# Nanobody edits against a Flavobacteriales lipoprotein

Target, a lipoprotein from Flavobacteriales: MKNLITAIAITTLVVSCSKKDAQSTANQSDSTKIVDSINAARTKINDSIKAKNSENNFKDFSGDHKFTYQSQNSSTKTGSVNFKKMGRDDYDVSGSIKSGEISVTIKGSAVVVSPKHLNFTGEITQSISSDNNGKPYTRKGTKTFMSKDGGKTWRLQDMVNGSGFVDYIDIHF

Starting nanobody binder, numbered sequentially: QVQLQESGGGLVQAGGSLRLSCAASGSVDSDDPMGWYRQAPGKQREFVAISLEDGTKYAGSVKGRFTISRDNAKNTVYLQMNSLEPEDTAVYYCNVNKPPGSYWGQGTQVTVSA

Here is the predicted structure of the unmutated complex.
Amino acid sequence: MKNLITAIAITTLVVSCSKKDAQSTANQSDSTKIVDSINAARTKINDSIKAKNSENNFKDFSGDHKFTYQSQNSSTKTGSVNFKKMGRDDYDVSGSIKSGEISVTIKGSAVVVSPKHLNFTGEITQSISSDNNGKPYTRKGTKTFMSKDGGKTWRLQDMVNGSGFVDYIDIHF
Amino acid sequence: QVQLQESGGGLVQAGGSLRLSCAASGSVDSDDPMGWYRQAPGKQREFVAISLEDGTKYAGSVKGRFTISRDNAKNTVYLQMNSLEPEDTAVYYCNVNKPPGSYWGQGTQVTVSA
């Protein structure tokens, strides 16, 4: 027998099975243990990296926040928005305002990308009788919310509504 | 309080150009949206262009022909109108949005003759 691998392979001849199968089974069992050990170590490393990578770099948006809509010279309408943490500075977002004939909804995902910038991706839909000929108007895609007051108020930068007028959609802390 | 004064309107032939100015008096910050709207006789006031802190936006009917610009040191917004068409005939209004208020100028007439 020249080596252990040859002994496993040689079992293939007579009951090639017996020598090759026994040695092949032993080598495959040892190889499987090595692969399983490597995979277990990789999983542990990956879990540690995932935990480290989930730490926020910026403000924690987790939880419920005040969500407001205001058009020109009108009273502010108030609802709520929830941020569910999904990773480092990364959130699932859902919220609404319902106030009489006014409805605003927000649904999507967001990443905090600086001390004063939040990038939201999804849909913000408003149903306001004086906007968009009374039909729902949807802002879709990636939009920025920006804070000018140290993170107390975060304002949607896509301010122009379906009729071309400025609306304010804000998240408050 | 913010007061707005438009200027630069007038009569021009189709294909011509005009530059509108809107000077704001009072407290206006660089992140307060300033824009231009217009109203033709018998029509509702419509959006033309707006200067936001993070960029500009135009109505589809004027994109490529009109350019909004802003001089924050002078609290002034401009509308350069090129390749004017008779359909651009309207009273042009300046607007500033400074919550909780929105402020409008008195308007300046632009008339484009065929």

All structures and binding effects below were computed predictions, not measurements.

## Contacts around target Q72, V166 and Y168

The first candidate changed P to A at position 33, I to A at position 50 and S to G at position 102. Binder P33 had rested against target V166, I50 against V160, and S102 had hydrogen-bonded to Q72 and N73. Predicted affinity declined from the parent sequence, which was retained. No reliable pose emerged, possibly because the smaller side chains left too little contact surface.

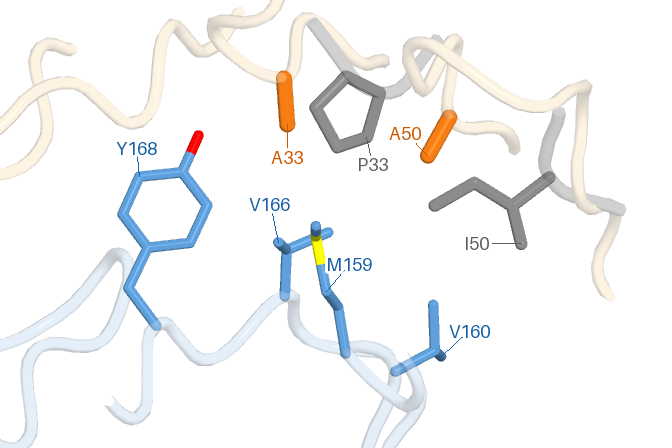
P to A at position 33 and I to A at position 50 (old side chains gray, new orange), with target V160 and V166 (blue). In every panel, a dashed line is a polar contact in that particular model; some don't hold up in repeat predictions, and the text doesn't count them.

The binder was next altered by L to F at position 52, which had grazed target Q157 and M159, and N to L at position 97, which had contacted Q72, V166 and Y168. Its modelled grip stayed about the same, and the edits were not kept. Binder F52 met target M159 and L97 lay against V166 and Y168, but lost contacts at binder P33 and I50 may have offset any gain.

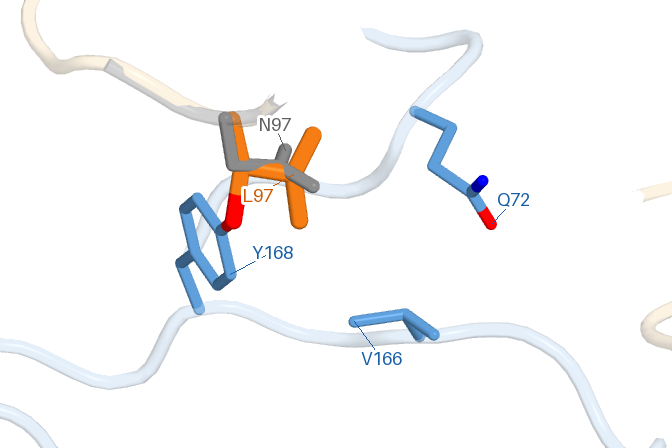
N to L at position 97, with target Q72, V166 and Y168, the old binder overlaid on the new pose.

Another candidate paired N to R at position 97, again replacing the partner of target Q72, with P to F at position 99, which had touched Y168. It showed better predicted binding and became the parent sequence. Binder R97 hydrogen-bonded to the target backbone at Q70, S71 and V166, while F99 lay against Y168. Arginine's reach, aromatic contact or both may have helped.

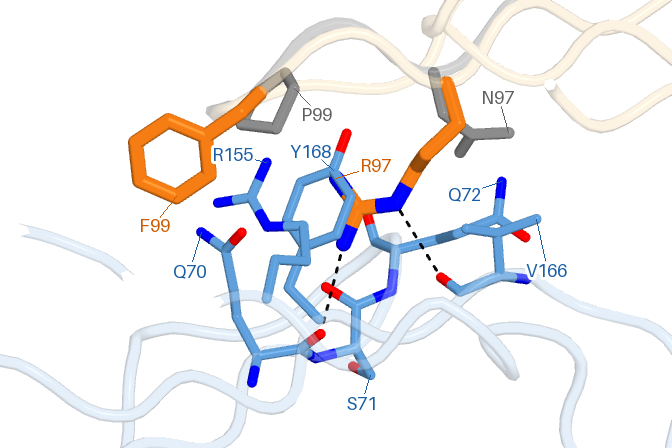
N to R at position 97 and P to F at position 99, with target Q70, S71, V166 and Y168.

E to D at position 53, which had formed a salt bridge with target K148, accompanied two reversions beside Y168: R to N at position 97 and F to P at position 99. These weakened predicted binding and were dropped. The shorter binder D53 lost the bridge, and the arginine's hydrogen bonds disappeared; either loss could have mattered.

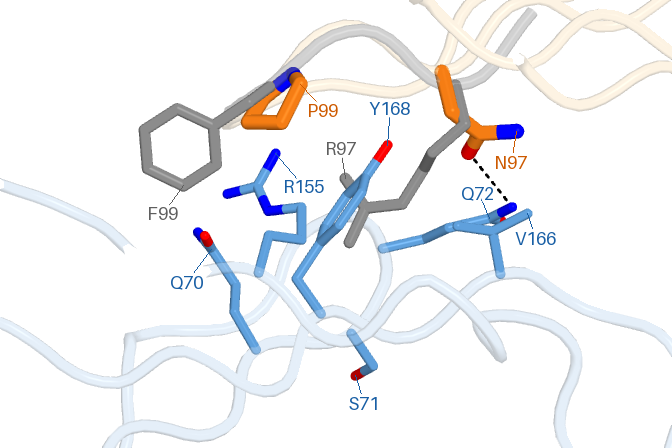
R to N at position 97 and F to P at position 99, with target Q72, R155 and Y168.

L to K at position 52, R to W at position 97 and S to Q at position 102 replaced residues touching target V160, V166 and Q72, respectively. Predicted affinity fell far below the parent sequence, which stood. The binder could not be placed reliably; charge beside a valine or tryptophan's bulk might have been responsible.

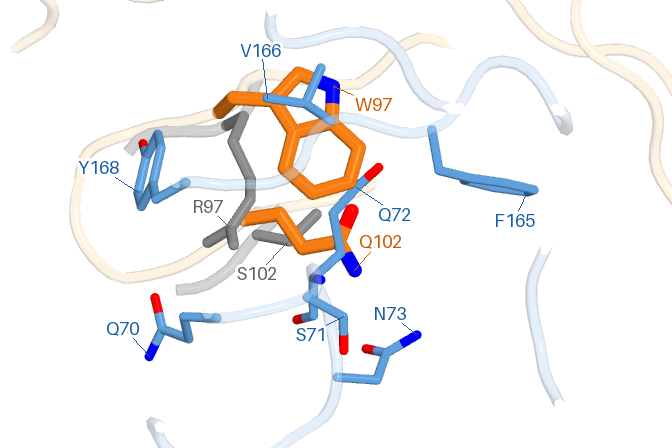
R to W at position 97 and S to Q at position 102, overlaid on the parent pose with target Q72, V166 and Y168.

The binder was then altered by P to R at position 33, D to N at position 54 and F to W at position 99. Its P33 had touched target M159 and V166, and F99 had touched Y168, while D54 had no steady partner. The modelled grip loosened greatly, and the edits were discarded. No dependable pose remained, perhaps because arginine suited the proline's nonpolar patch poorly.

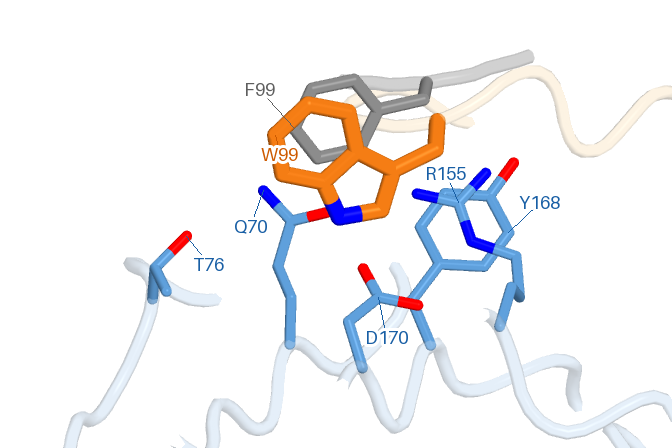
F to W at position 99, overlaid on the parent pose with target R155 and Y168.

P to G at position 33, beside target M159 and V166, came with N to D at position 95, which had hydrogen-bonded to Q72. This variant showed much poorer predicted binding and was dropped. Its placement was uncertain, but glycine may have loosened CDR1, or aspartate introduced an unpaired charge.

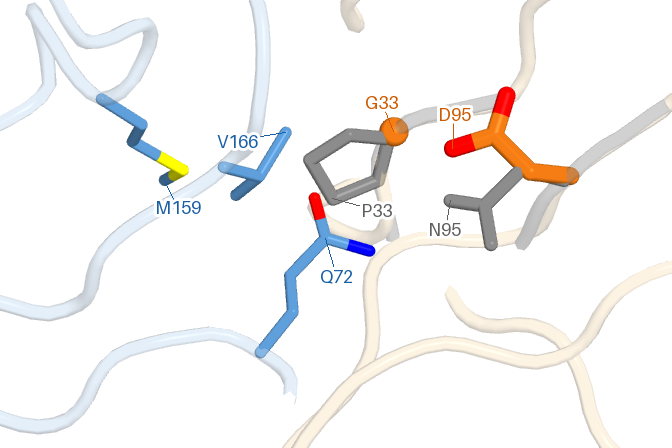
P to G at position 33 and N to D at position 95, overlaid on the parent pose with target Q72, M159 and V166.

## The target loop around V160 and neighbouring strands

L to Y at position 52, E to P at position 53 and S to T at position 102 replaced partners of target V160, K148 and Q72, respectively. The edits improved predicted binding and were carried forward. Binder Y52 still touched target V160, P53 met M159, and K57 gained a hydrogen bond to the N161 backbone. A closer fit along this loop may have outweighed the lost polar bonds at binder positions 53 and 102.

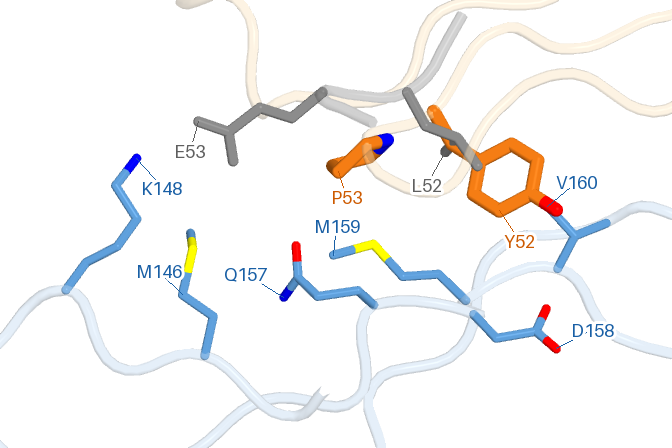
L to Y at position 52 and E to P at position 53, with target K148, M159 and V160.

I to Y at position 50 replaced a contact with target V160, and F to L at position 99 replaced contacts with R155 and Y168. Predicted affinity declined sharply, so the parent sequence stayed. Without a trustworthy pose, crowding by the tyrosine and loss of the phenylalanine ring were both plausible causes.

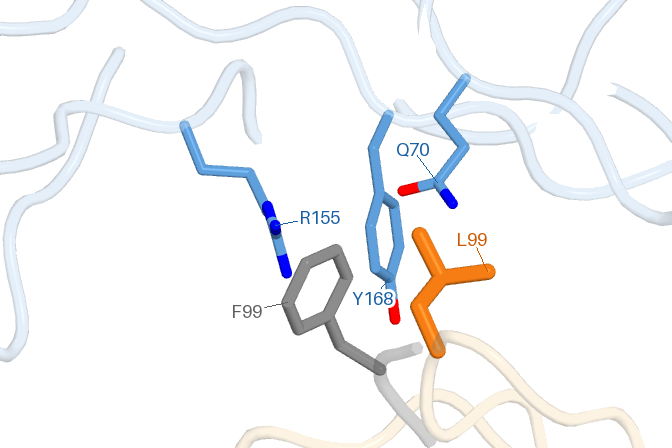
F to L at position 99, with target Q70, R155 and Y168.

The binder was altered by D to L at position 29, previously salt-bridged to target K148, and Y to R at position 52, previously against V160. Its modelled grip loosened greatly, and neither edit was kept. No clear pose formed, possibly because an ion pair was removed while charge was added beside a hydrophobic residue.

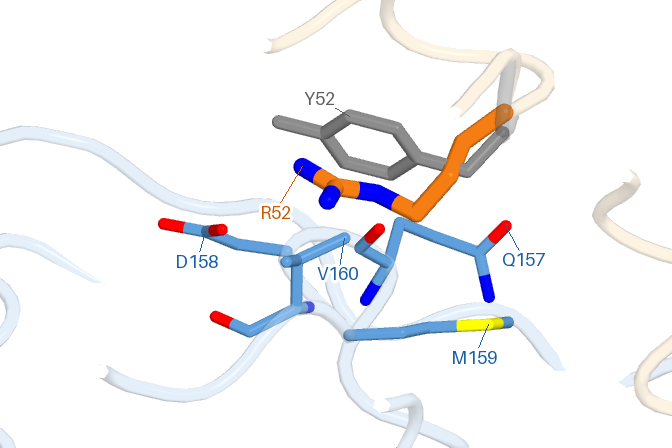
Y to R at position 52, overlaid on the parent pose with target M159 and V160.

P to I at position 33, Y to Q at position 52 and R to Y at position 97 changed residues that had together covered target Q72, M159, V160, V166 and Y168. The variant showed far poorer predicted binding and was set aside. Its pose was unresolved, so contacts could not single out a cause.

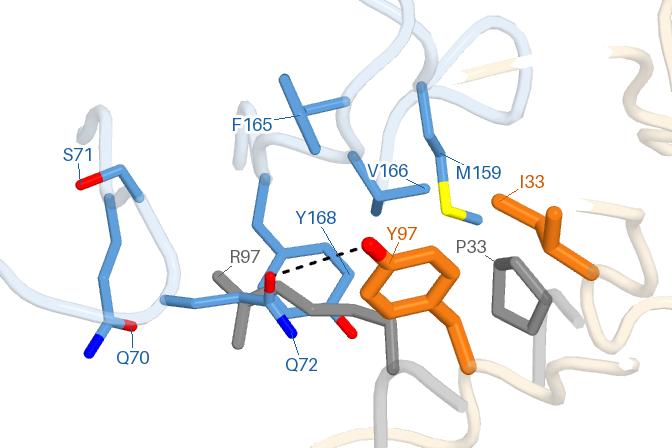
R to Y at position 97 and P to I at position 33, with target M159, V166 and Y168.

P to Y at position 53, R to V at position 97 and F to E at position 99 replaced contacts centred on target M159, V166 and Y168. They greatly weakened predicted binding and were dropped. Binder E99 gained a salt bridge to target R155, and K57 another to D158. These apparently could not offset other changes, including the lost hydrogen bonds to target V166 and Y168.

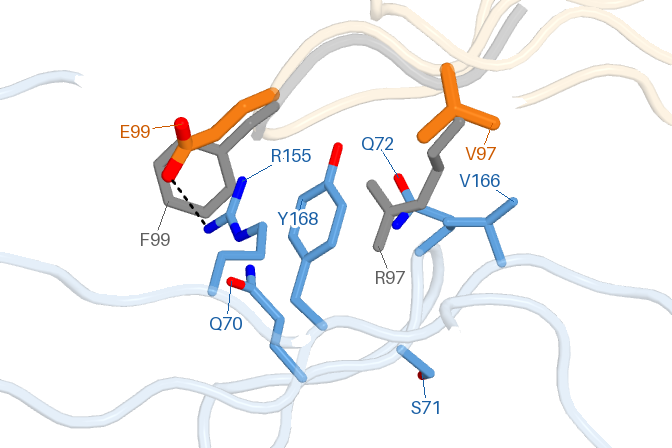
R to V at position 97 and F to E at position 99, with target R155, V166 and Y168.

Y to V at position 52, beside target V160, was combined with F to W at position 99, beside R155 and Y168. Predicted affinity declined from the parent sequence, which was kept. Binder W99 preserved its predecessor's contacts, whereas V52 scarcely reached target V160 and nearby contacts with M159 and N161 vanished. The smaller residue therefore seemed the likelier cause.

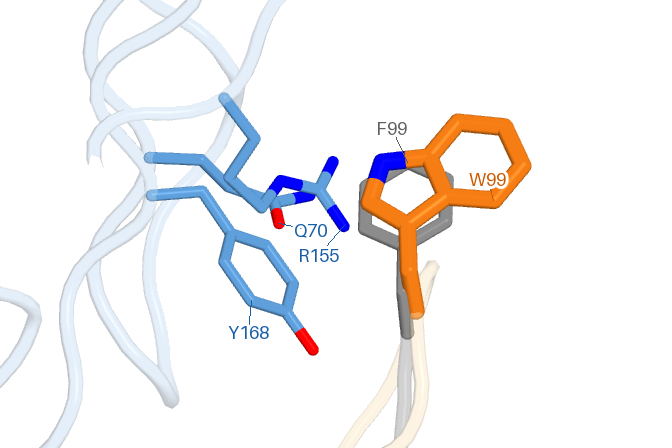
F to W at position 99, with target Q70, R155 and Y168.

The binder was next altered by P to V at position 33, D to Y at position 54 and T to P at position 102. Its P33 had touched target M159 and V166, D54 had met Q157 and D158, and T102 had met Q72. The modelled grip loosened markedly, and the edits were discarded. As with every earlier candidate replacing binder P33, no reliable pose emerged, suggesting that its rigid ring mattered.

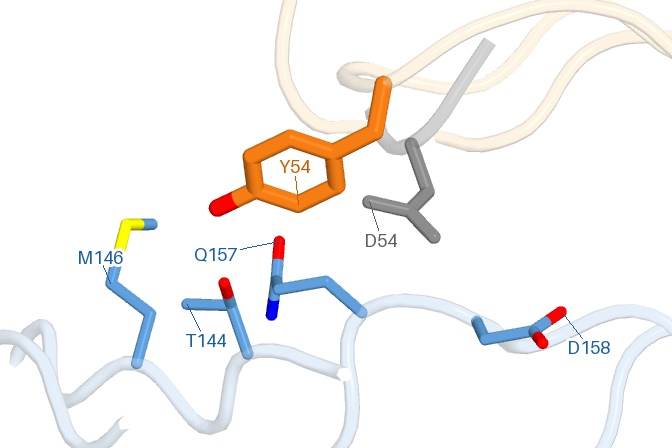
D to Y at position 54, overlaid on the parent pose with target Q157 and D158.

## Contacts around target K148, R155 and M159

D to Y at position 31 removed a salt bridge to target K148, alongside P to A at position 53, which had touched M159, and R to H at position 97, which had touched Q72, V166 and Y168. This variant showed better predicted binding and became the parent sequence. Binder H97 met target M159 and hydrogen-bonded to Y168, while Y31 and A53 made little contact. New salt bridges from binder D32 to target K148 and binder D54 to target K143 may also have helped.

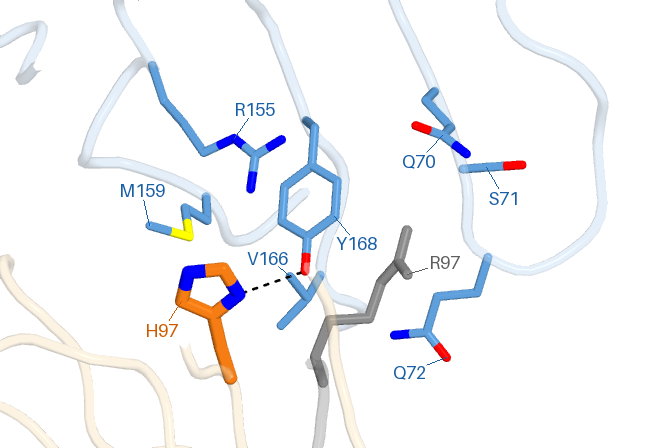
R to H at position 97, with target Q72, M159 and Y168.

H to L at position 97 and G to L at position 101 replaced two residues hydrogen-bonded to target Y168. They greatly weakened predicted binding and were dropped. The pose was uncertain, but leucine lacks histidine's polar ring and glycine's backbone freedom, either of which CDR3 may have needed.

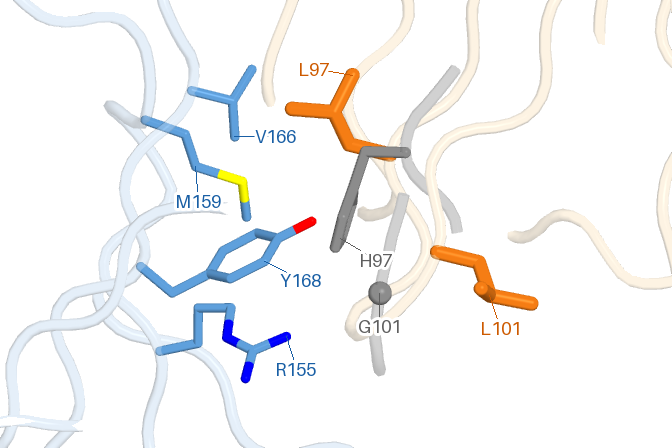
H to L at position 97 and G to L at position 101, with target M159 and Y168.

D to N at position 29 neutralized a partner of target K148, while G to E at position 101 changed a residue whose backbone had bonded to Y168. Predicted affinity fell steeply, leaving the parent sequence in place. No convincing complex emerged, consistent with a need for the acid, the glycine or both.

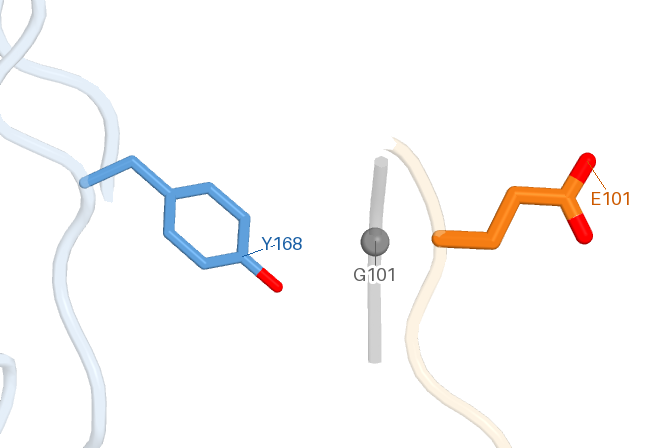
G to E at position 101, with target Y168.

The binder was altered by D to E at position 54, which had bridged to target K143, and H to Y at position 97, which had contacted M159 and Y168. Its modelled grip tightened, and both edits were kept. Binder E54 retained the same contacts, while Y97 lay against target M159 and Y168 and hydrogen-bonded to R155. Binder T102 also regained a hydrogen bond to target Q72. Tyrosine's longer reach may have helped, although neither edit was tested alone.

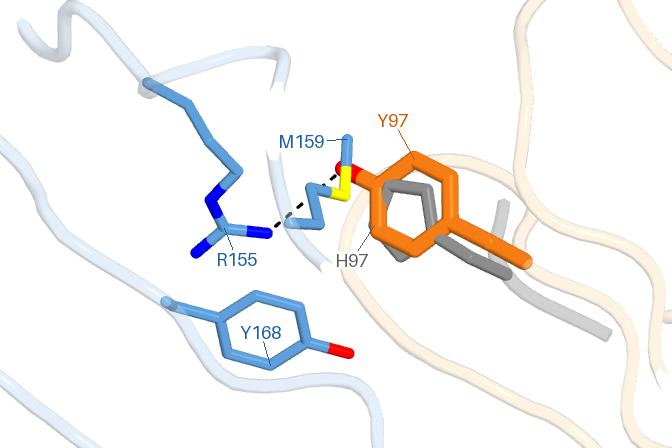
H to Y at position 97, with target R155, M159 and Y168.

## The whole interface

That candidate was the best overall, with far better predicted binding than the start: QVQLQESGGGLVQAGGSLRLSCAASGSVDSYDPMGWYRQAPGKQREFVAISYAEGTKYAGSVKGRFTISRDNAKNTVYLQMNSLEPEDTAVYYCNVYKFPGTYWGQGTQVTVSA

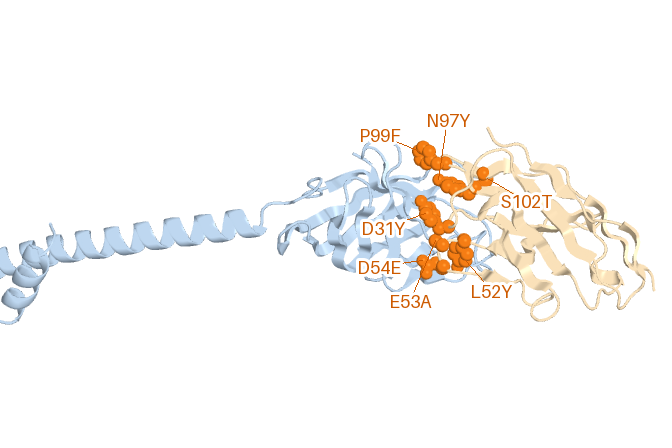
The final complex, with the target pale blue, the binder pale orange and side chains differing from the start as orange spheres.

The predictions favored hydrophobic cover for target M159, V160 and V166, supplied by binder P33, I50 and a large residue such as Y52. The unedited framework residues Y37, F47 and W104 met target S163 to F165 and Q72. At binder position 97, gains accompanied side chains combining broad contact with hydrogen bonding: arginine, histidine and finally tyrosine, although tyrosine also appeared in a much poorer candidate. The favored binder kept F99, G101 and a small hydroxyl residue at position 102, with acids at positions 29 and 54 facing target K148 and K143.

The predictions disfavored replacing binder P33, I50, G101 or D29, putting charged residues, glutamine or valine at position 52, and exchanging F99. Extra salt bridges did not guarantee better modelled binding. Because edits always came in combination, each single-position preference remained an inference.